Student: Which surface of the target, phage baseplate assembly protein V from Moraxellaceae, does this 68-residue minibinder cover?

The target is: MNYTHNNLSATLQFGEVGQIDPKSHKVKVIFNALGGMISDWLPVISMGAGGNQFYALPDVGETCVCLMNASGDGGVVLGVIYNDKDTTPTDNGELWIKRFSNNTIISHNRQNGQIIVETSGDVLIKSAKQVKLDTPITECTGDMNVAGSVRAGNDVIANGTSLKKHTHGGVAAGNSRTDMP

The starting binder is: MTEEVRLAFRALNRVLAQPLHKRTLRRTLRNFTDIVEAERGKMTGEDIAEYERIKARARAAIAAAPND

Computed backbone of the complex, before any changes:
Amino acid sequence: MNYTHNNLSATLQFGEVGQIDPKSHKVKVIFNALGGMISDWLPVISMGAGGNQFYALPDVGETCVCLMNASGDGGVVLGVIYNDKDTTPTDNGELWIKRFSNNTIISHNRQNGQIIVETSGDVLIKSAKQVKLDTPITECTGDMNVAGSVRAGNDVIANGTSLKKHTHGGVAAGNSRTDMP
Amino acid sequence: MTEEVRLAFRALNRVLAQPLHKRTLRRTLRNFTDIVEAERGKMTGEDIAEYERIKARARAAIAAAPND
């Protein structure tokens, strides 16, 4: 052990993400302020790596903040920062927001309580037990395909015709009933 | 040229314009090579020729550089 190199001063360094390894959650960093030096693979900090895991790598070209050891042979990426190239998804400090490069948005506005999930892709909701919508009004602008049953506590209205209150013209009284629909 | 390769070239060119020690030059060249090789399938013949030229410049710089 060489105690003459026990310098506890980790250096704060700003760099640019140069390469990404999705399997290890690591990046190589280009340190432009250090003359363009390119690092070995550095781990990117995560909010959890064990039982609860968080996975979110920066893109190539993002400005990252690192703590490098004194020898410069290792370190950790603490995160990334916004700049002129990579601008913020909002100017509203009341938002908690994740915005993705395909413009998918997941957000909460703490001022009015609004939650938004917006995507040009699919949304899958899968539960082994139950999905409950507890609200006065649910609106669906598209088609609904239901593999099981639908139970309505009041009425179903199709283009103005009430299932509860509709009638059939041109029928005569008899001993039979109409078939099931 | 992909953004990864473009950034790597820019970084190595800056490194080669400075009086750096062998260890730093070797590390940068190794990592530069790893980046470019990962993208080799997207490179033109002109890109590959430039890649070979800059590697030769880097090797010459390493040979001339002082040990740290």

Tutor: Its first two helices cover a patch of strands and loops. The target's Ile30, Met37 and Ile38 form a nonpolar center beside Gly35 and Gly36, bordered by Glu16, Gln19, Lys28, Asp40 and Val60. All structures and outcomes here are computed predictions, untested by experiment.

Student: Taking the start as the baseline, what about tyrosine in place of Ile35 and threonine in place of Ala38 on the binder?

Tutor: In helix 2, Ile35 rests on the target's Gln19 and Ile38, while Ala38 only grazes Gln19. The candidate ranks worse. It has no reliable placement on the target, so contacts cannot explain the loss or separate the substitutions.

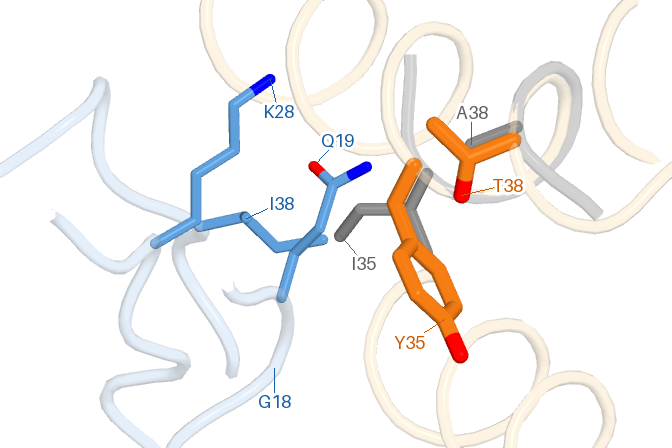
Tyrosine in place of Ile35 and threonine in place of Ala38, overlaid on the baseline pose, with old side chains gray, new ones orange, and target Gly18, Gln19, Lys28 and Ile38 blue. Throughout, dashed lines are the polar contacts of just the one model drawn; the text goes by what most predictions agree on, which may be fewer bonds.

Student: And proline in place of Glu4?

Tutor: Glu4, near the start of helix 1, leans on the target's Val60. This is a large predicted gain and becomes the baseline. Proline keeps that contact, while the binder's Arg27 reaches target Asp40 and its Asp34 gains a backbone hydrogen bond with target Gln19. Proline often suits a helix's first turn, and its ring probably matches valine better than a charged group does.

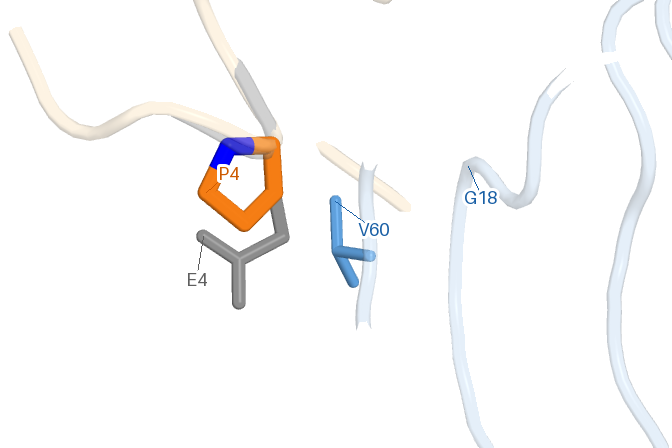
Proline in place of Glu4, with target Gly18 and Val60.

Student: What about lysine in place of both Glu3 and Arg14?

Tutor: In helix 1, Glu3 forms a salt bridge with target Lys85, and Arg14 just brushes target Asn32 and Gly35. The pair ranks better and is carried forward. Lys3 loses the bridge and lies near target Val60 and Gly61, while Lys14 hydrogen-bonds to Asn32's backbone and rests on Gly35. Either substitution could be responsible.

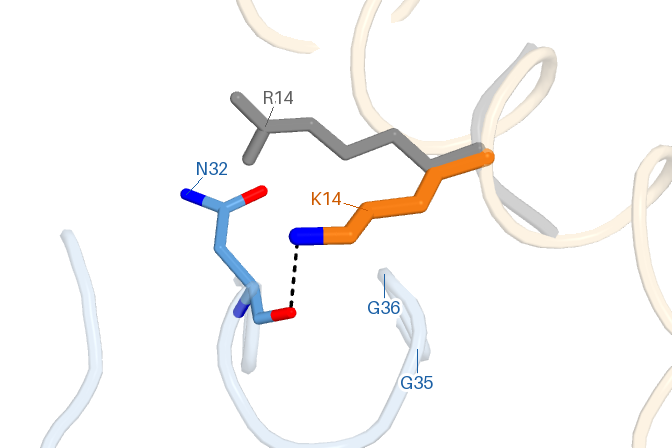
Lysine in place of Arg14, with target Asn32, Gly35 and Gly36.

Student: How does asparagine in place of Val15 fare?

Tutor: Val15, in helix 1, shares a main-chain hydrogen bond with target Gly35 and covers Gly36. The candidate is predicted to bind worse. Asparagine keeps that bond and adds another to Gly35's backbone, but leaves Gly36. The extra bond apparently does not repay the lost packing.

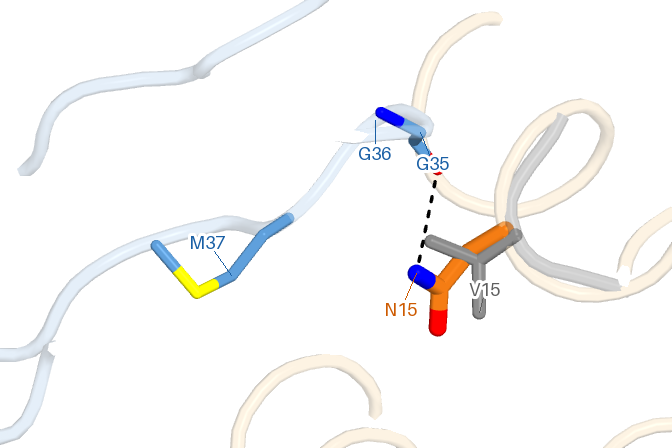
Asparagine in place of Val15, with target Gly35, Gly36 and Met37.

Student: And asparagine in place of Thr28?

Tutor: Thr28, in helix 2, sits against target Ile38 and hydrogen-bonds to its backbone. This is a predicted gain, and it joins the baseline. Asparagine retains the bond but packs against target Met37. The binder's Leu20 also reaches Met37 and its Lys3 settles on target Val60, although its Ile35 leaves Ile38. Fuller coverage of the methionine may explain the gain.

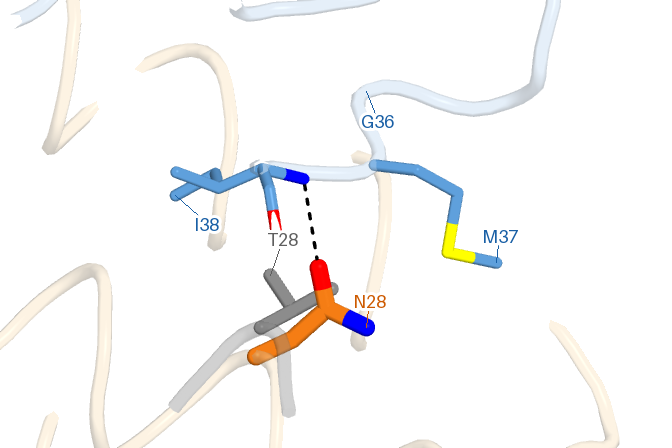
Asparagine in place of Thr28, with target Gly36, Met37 and Ile38.

Student: What happens with glutamate in place of Leu20 and phenylalanine in place of Ile35?

Tutor: Leu20, in the loop after helix 1, touches target Met37, and Ile35 touches target Gln19. This candidate ranks far worse, and no dependable pose emerges. A charge beside methionine or an oversized ring might be the cause, but their effects cannot be separated.

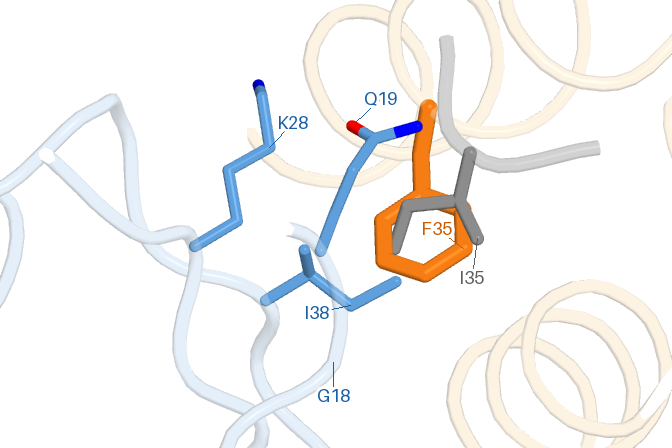
Phenylalanine in place of Ile35, with target Gly18, Gln19, Lys28 and Ile38.

Student: What about glutamine in place of Lys14?

Tutor: Lys14 bonds to the backbone of target Asn32 and lies on Gly35. The ranking is about the same, so lysine stays. Glutamine hydrogen-bonds to Asn32 and covers target Gly35 and Gly36, seemingly an even exchange.

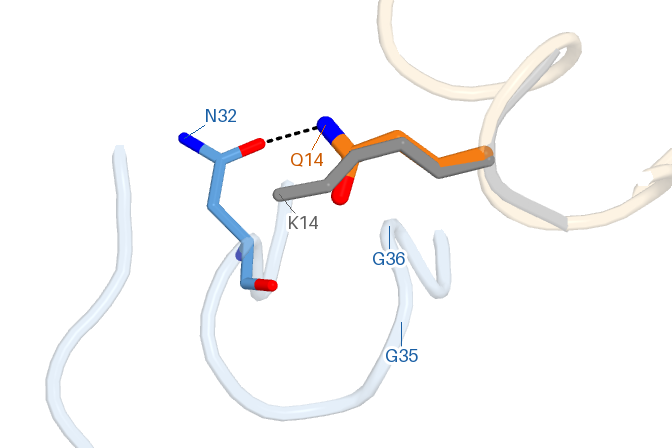
Glutamine in place of Lys14, with target Asn32, Gly35 and Gly36.

Student: And glutamate in place of Asp34?

Tutor: Asp34, in helix 2, has a salt bridge with target Lys28 and a backbone hydrogen bond with Gln19. Predicted binding is essentially unchanged, and aspartate remains. Glutamate keeps both interactions, and both it and the binder's Ile35 now pack against Lys28. The negative charge probably matters more than side-chain length.

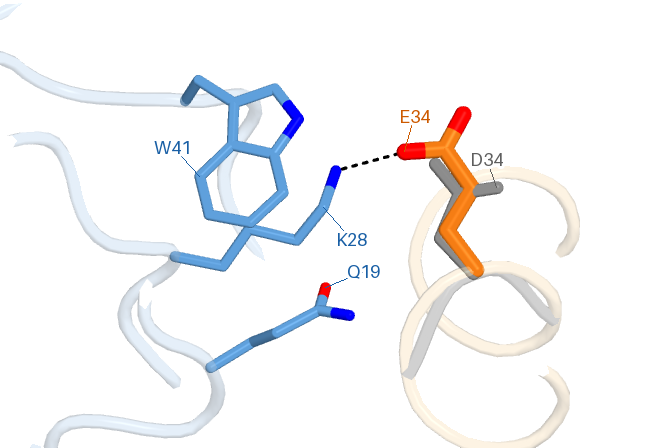
Glutamate in place of Asp34, with target Gln19, Lys28 and Trp41.

Student: How about tyrosine in place of Val15 with phenylalanine in place of Gln18?

Tutor: Val15 covers target Gly36, and both it and the binder's loop residue Gln18 bond to the backbone of target Gly35. The result is a predicted loss. Tyrosine keeps valine's contacts and adds target Met37, while phenylalanine rests on Gly35 without the hydrogen bond. Among other shifts, the binder's Leu20 and Thr24 leave Met37, and its Ala11 leaves target Ile30. The rings may displace useful contacts, though neither can be blamed alone.

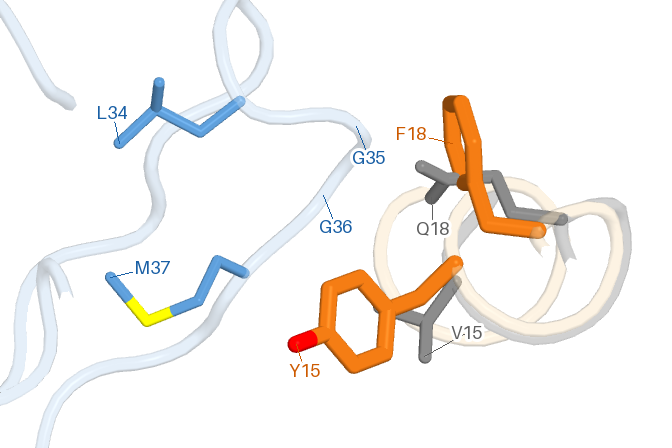
Tyrosine in place of Val15 and phenylalanine in place of Gln18, with target Leu34, Gly35, Gly36 and Met37.

Student: What does histidine in place of Lys3 do?

Tutor: Lys3 lies against target Val60. With histidine, the design is predicted to bind far worse. The ring moves to target Glu16, hydrogen-bonding to it and to Lys85, while the binder's Ala11 loses target Ile30. Trading Val60 for these polar partners may pull helix 1 out of position.

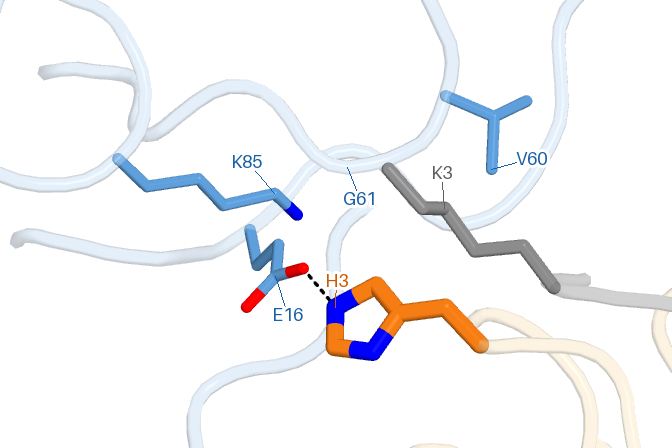
Histidine in place of Lys3, with target Glu16, Val60, Gly61 and Lys85.

Student: And leucine in place of Lys3?

Tutor: Again the existing contact is with target Val60. This candidate ranks about level with the baseline and is not adopted. Leucine also rests on Val60, suggesting that lysine contributes through its hydrocarbon stem more than its charge.

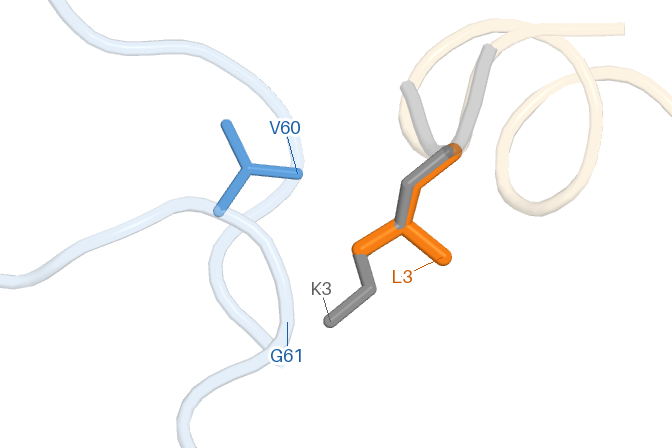
Leucine in place of Lys3, with target Val60 and Gly61.

Student: What about leucine in place of Phe32?

Tutor: The binder's Phe32, in helix 2, makes only glancing contact with target Ile38. The substitution brings a large predicted loss. Leucine packs against target Ile30 and Ile38, but the binder's Lys3, Ala11 and Leu20 lose target Val60, Ile38 and Met37, respectively. Phenylalanine may brace the helices in an arrangement that supports those contacts.

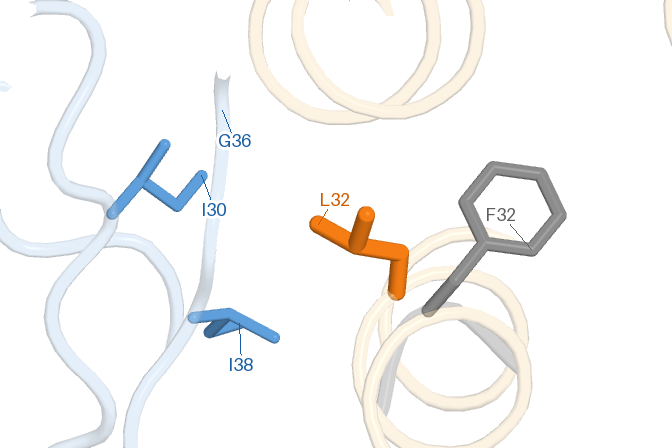
Leucine in place of Phe32, with target Ile30, Gly36 and Ile38.

Student: How does alanine in place of Lys14 compare?

Tutor: Lys14 provides the bond to target Asn32's backbone and packing on Gly35. There is no clear predicted change, so the baseline stands. Alanine only skims target Gly35 and Gly36, which suggests that lysine's contacts here contribute little.

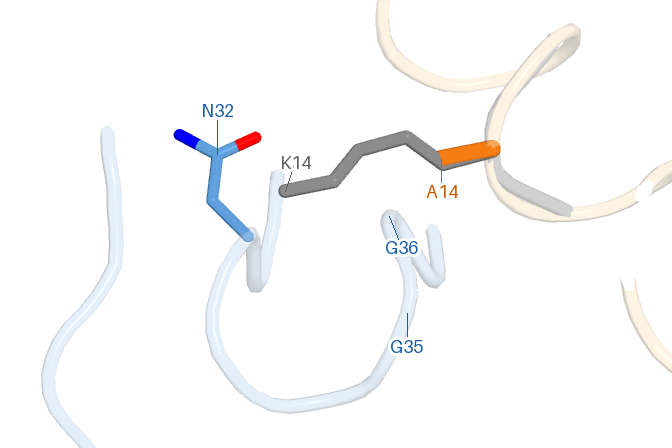
Alanine in place of Lys14, with target Asn32, Gly35 and Gly36.

Student: And leucine in place of Lys3 together with methionine in place of Ala58?

Tutor: Lys3 touches target Val60, whereas Ala58, in helix 3, has no consistent target contact. The pair ranks worse. Leucine keeps Val60 and methionine finds no steady partner on the target; the binder's Leu12 gains target Ile38 as its Ala11 loses Ile30. Since leucine alone is neutral, methionine is the likelier cause, perhaps by disturbing how the helices pack together.

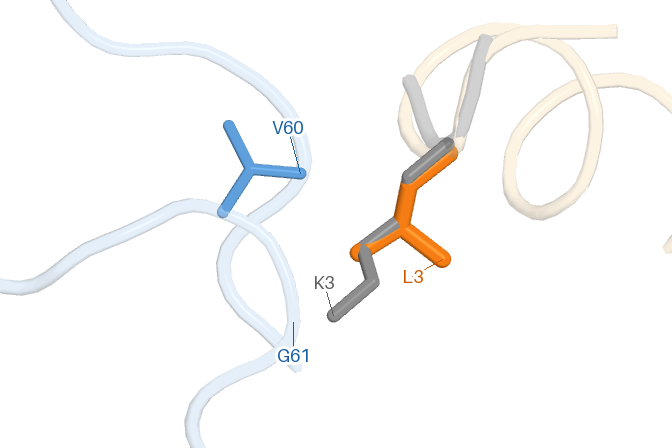
Leucine in place of Lys3, with target Val60 and Gly61.

Student: What about histidine in place of Asn31?

Tutor: From helix 2, Asn31 hydrogen-bonds to the target's Lys28 and Asp40 and to the backbone of its Ile38 and Ser39. The candidate is predicted to bind worse. Histidine touches these residues but bonds only to Lys28, and the binder's Arg30 loses its salt bridge with Asp40. The ring probably cannot reproduce the compact amide's bonding geometry.

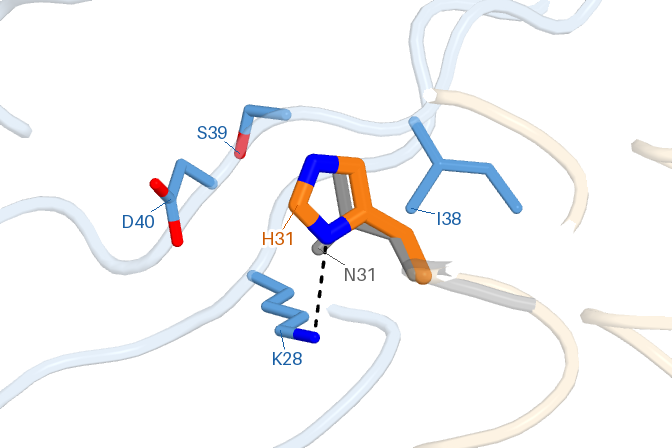
Histidine in place of Asn31, with target Lys28, Ile38, Ser39 and Asp40.

Student: And valine in place of Ala11 with leucine in place of Phe32?

Tutor: Ala11, in helix 1, nestles against target Ile30, Gly36 and Ile38, while Phe32 grazes Ile38. This ranks far worse, with no trustworthy pose. The leucine substitution alone gives a large predicted loss, so valine's own effect is unknown, except that it provides no rescue.

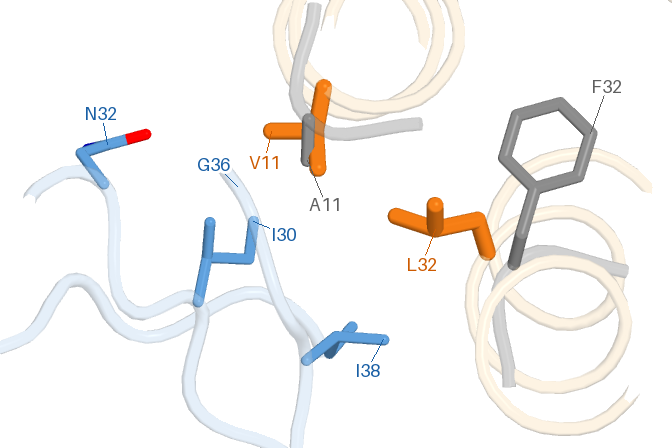
Valine in place of Ala11 and leucine in place of Phe32, with target Ile30, Asn32, Gly36 and Ile38.

Student: What happens with arginine in place of Ala8?

Tutor: Ala8, also in helix 1, lightly touches target Ile30. The predicted loss is large. The binder cannot be placed reliably, so no contacts explain it, but a long, charged side chain plausibly fits poorly beside the nonpolar center.

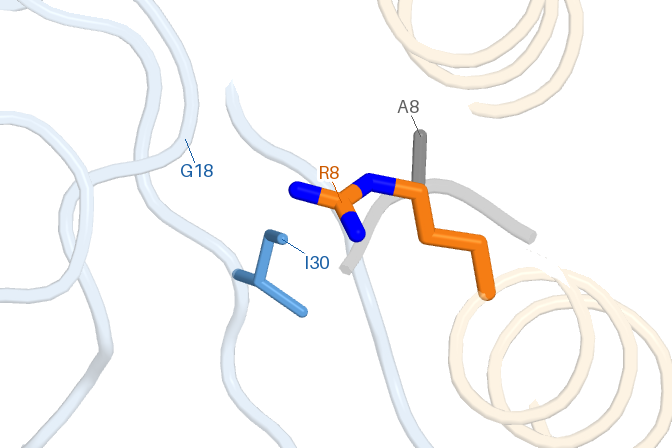
Arginine in place of Ala8, with target Gly18 and Ile30.

Student: Which design ranks best overall?

Tutor: The one with lysine in place of Glu3, proline in place of Glu4, lysine in place of Arg14 and asparagine in place of Thr28. It is predicted to bind far better than the start, with a confidently modelled interface.

Its sequence is: MTKPVRLAFRALNKVLAQPLHKRTLRRNLRNFTDIVEAERGKMTGEDIAEYERIKARARAAIAAAPND

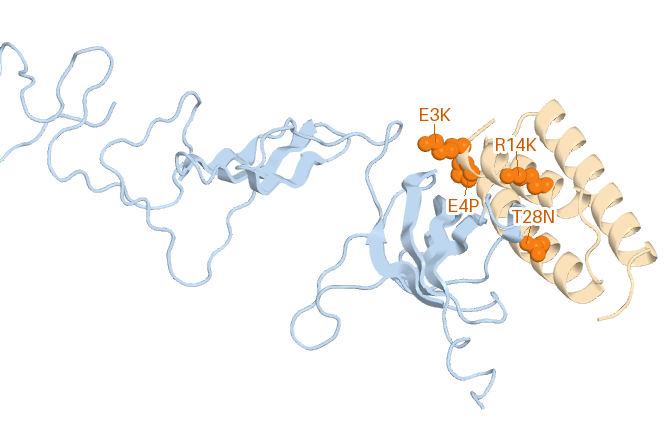
The whole final complex, with the target pale blue, the binder pale orange and side chains that differ from the start as orange spheres.

Student: So what does this target want from a binder?

Tutor: In helix 1, the predictions favor Pro4 and either lysine or leucine at position 3 against target Val60, alanines at 8 and 11 facing the nonpolar center, and Val15 over target Gly36. Position 14 is tolerant. The binder's Leu20, Thr24 and Asn28 cover target Met37, with Phe32 as likely internal support. At the polar border, they favor the binder's Asn31 linking target Lys28, Asp40 and the nearby backbone, its Arg30 paired with Asp40, and either acidic residue at 34 facing Lys28.

They disfavor histidine at binder positions 3 or 31, arginine at 8, asparagine at 15 and leucine at 32. Aromatic rings at 15, 18 or 35, glutamate at 20 and methionine at 58 are also suspect, though that evidence comes only from paired substitutions.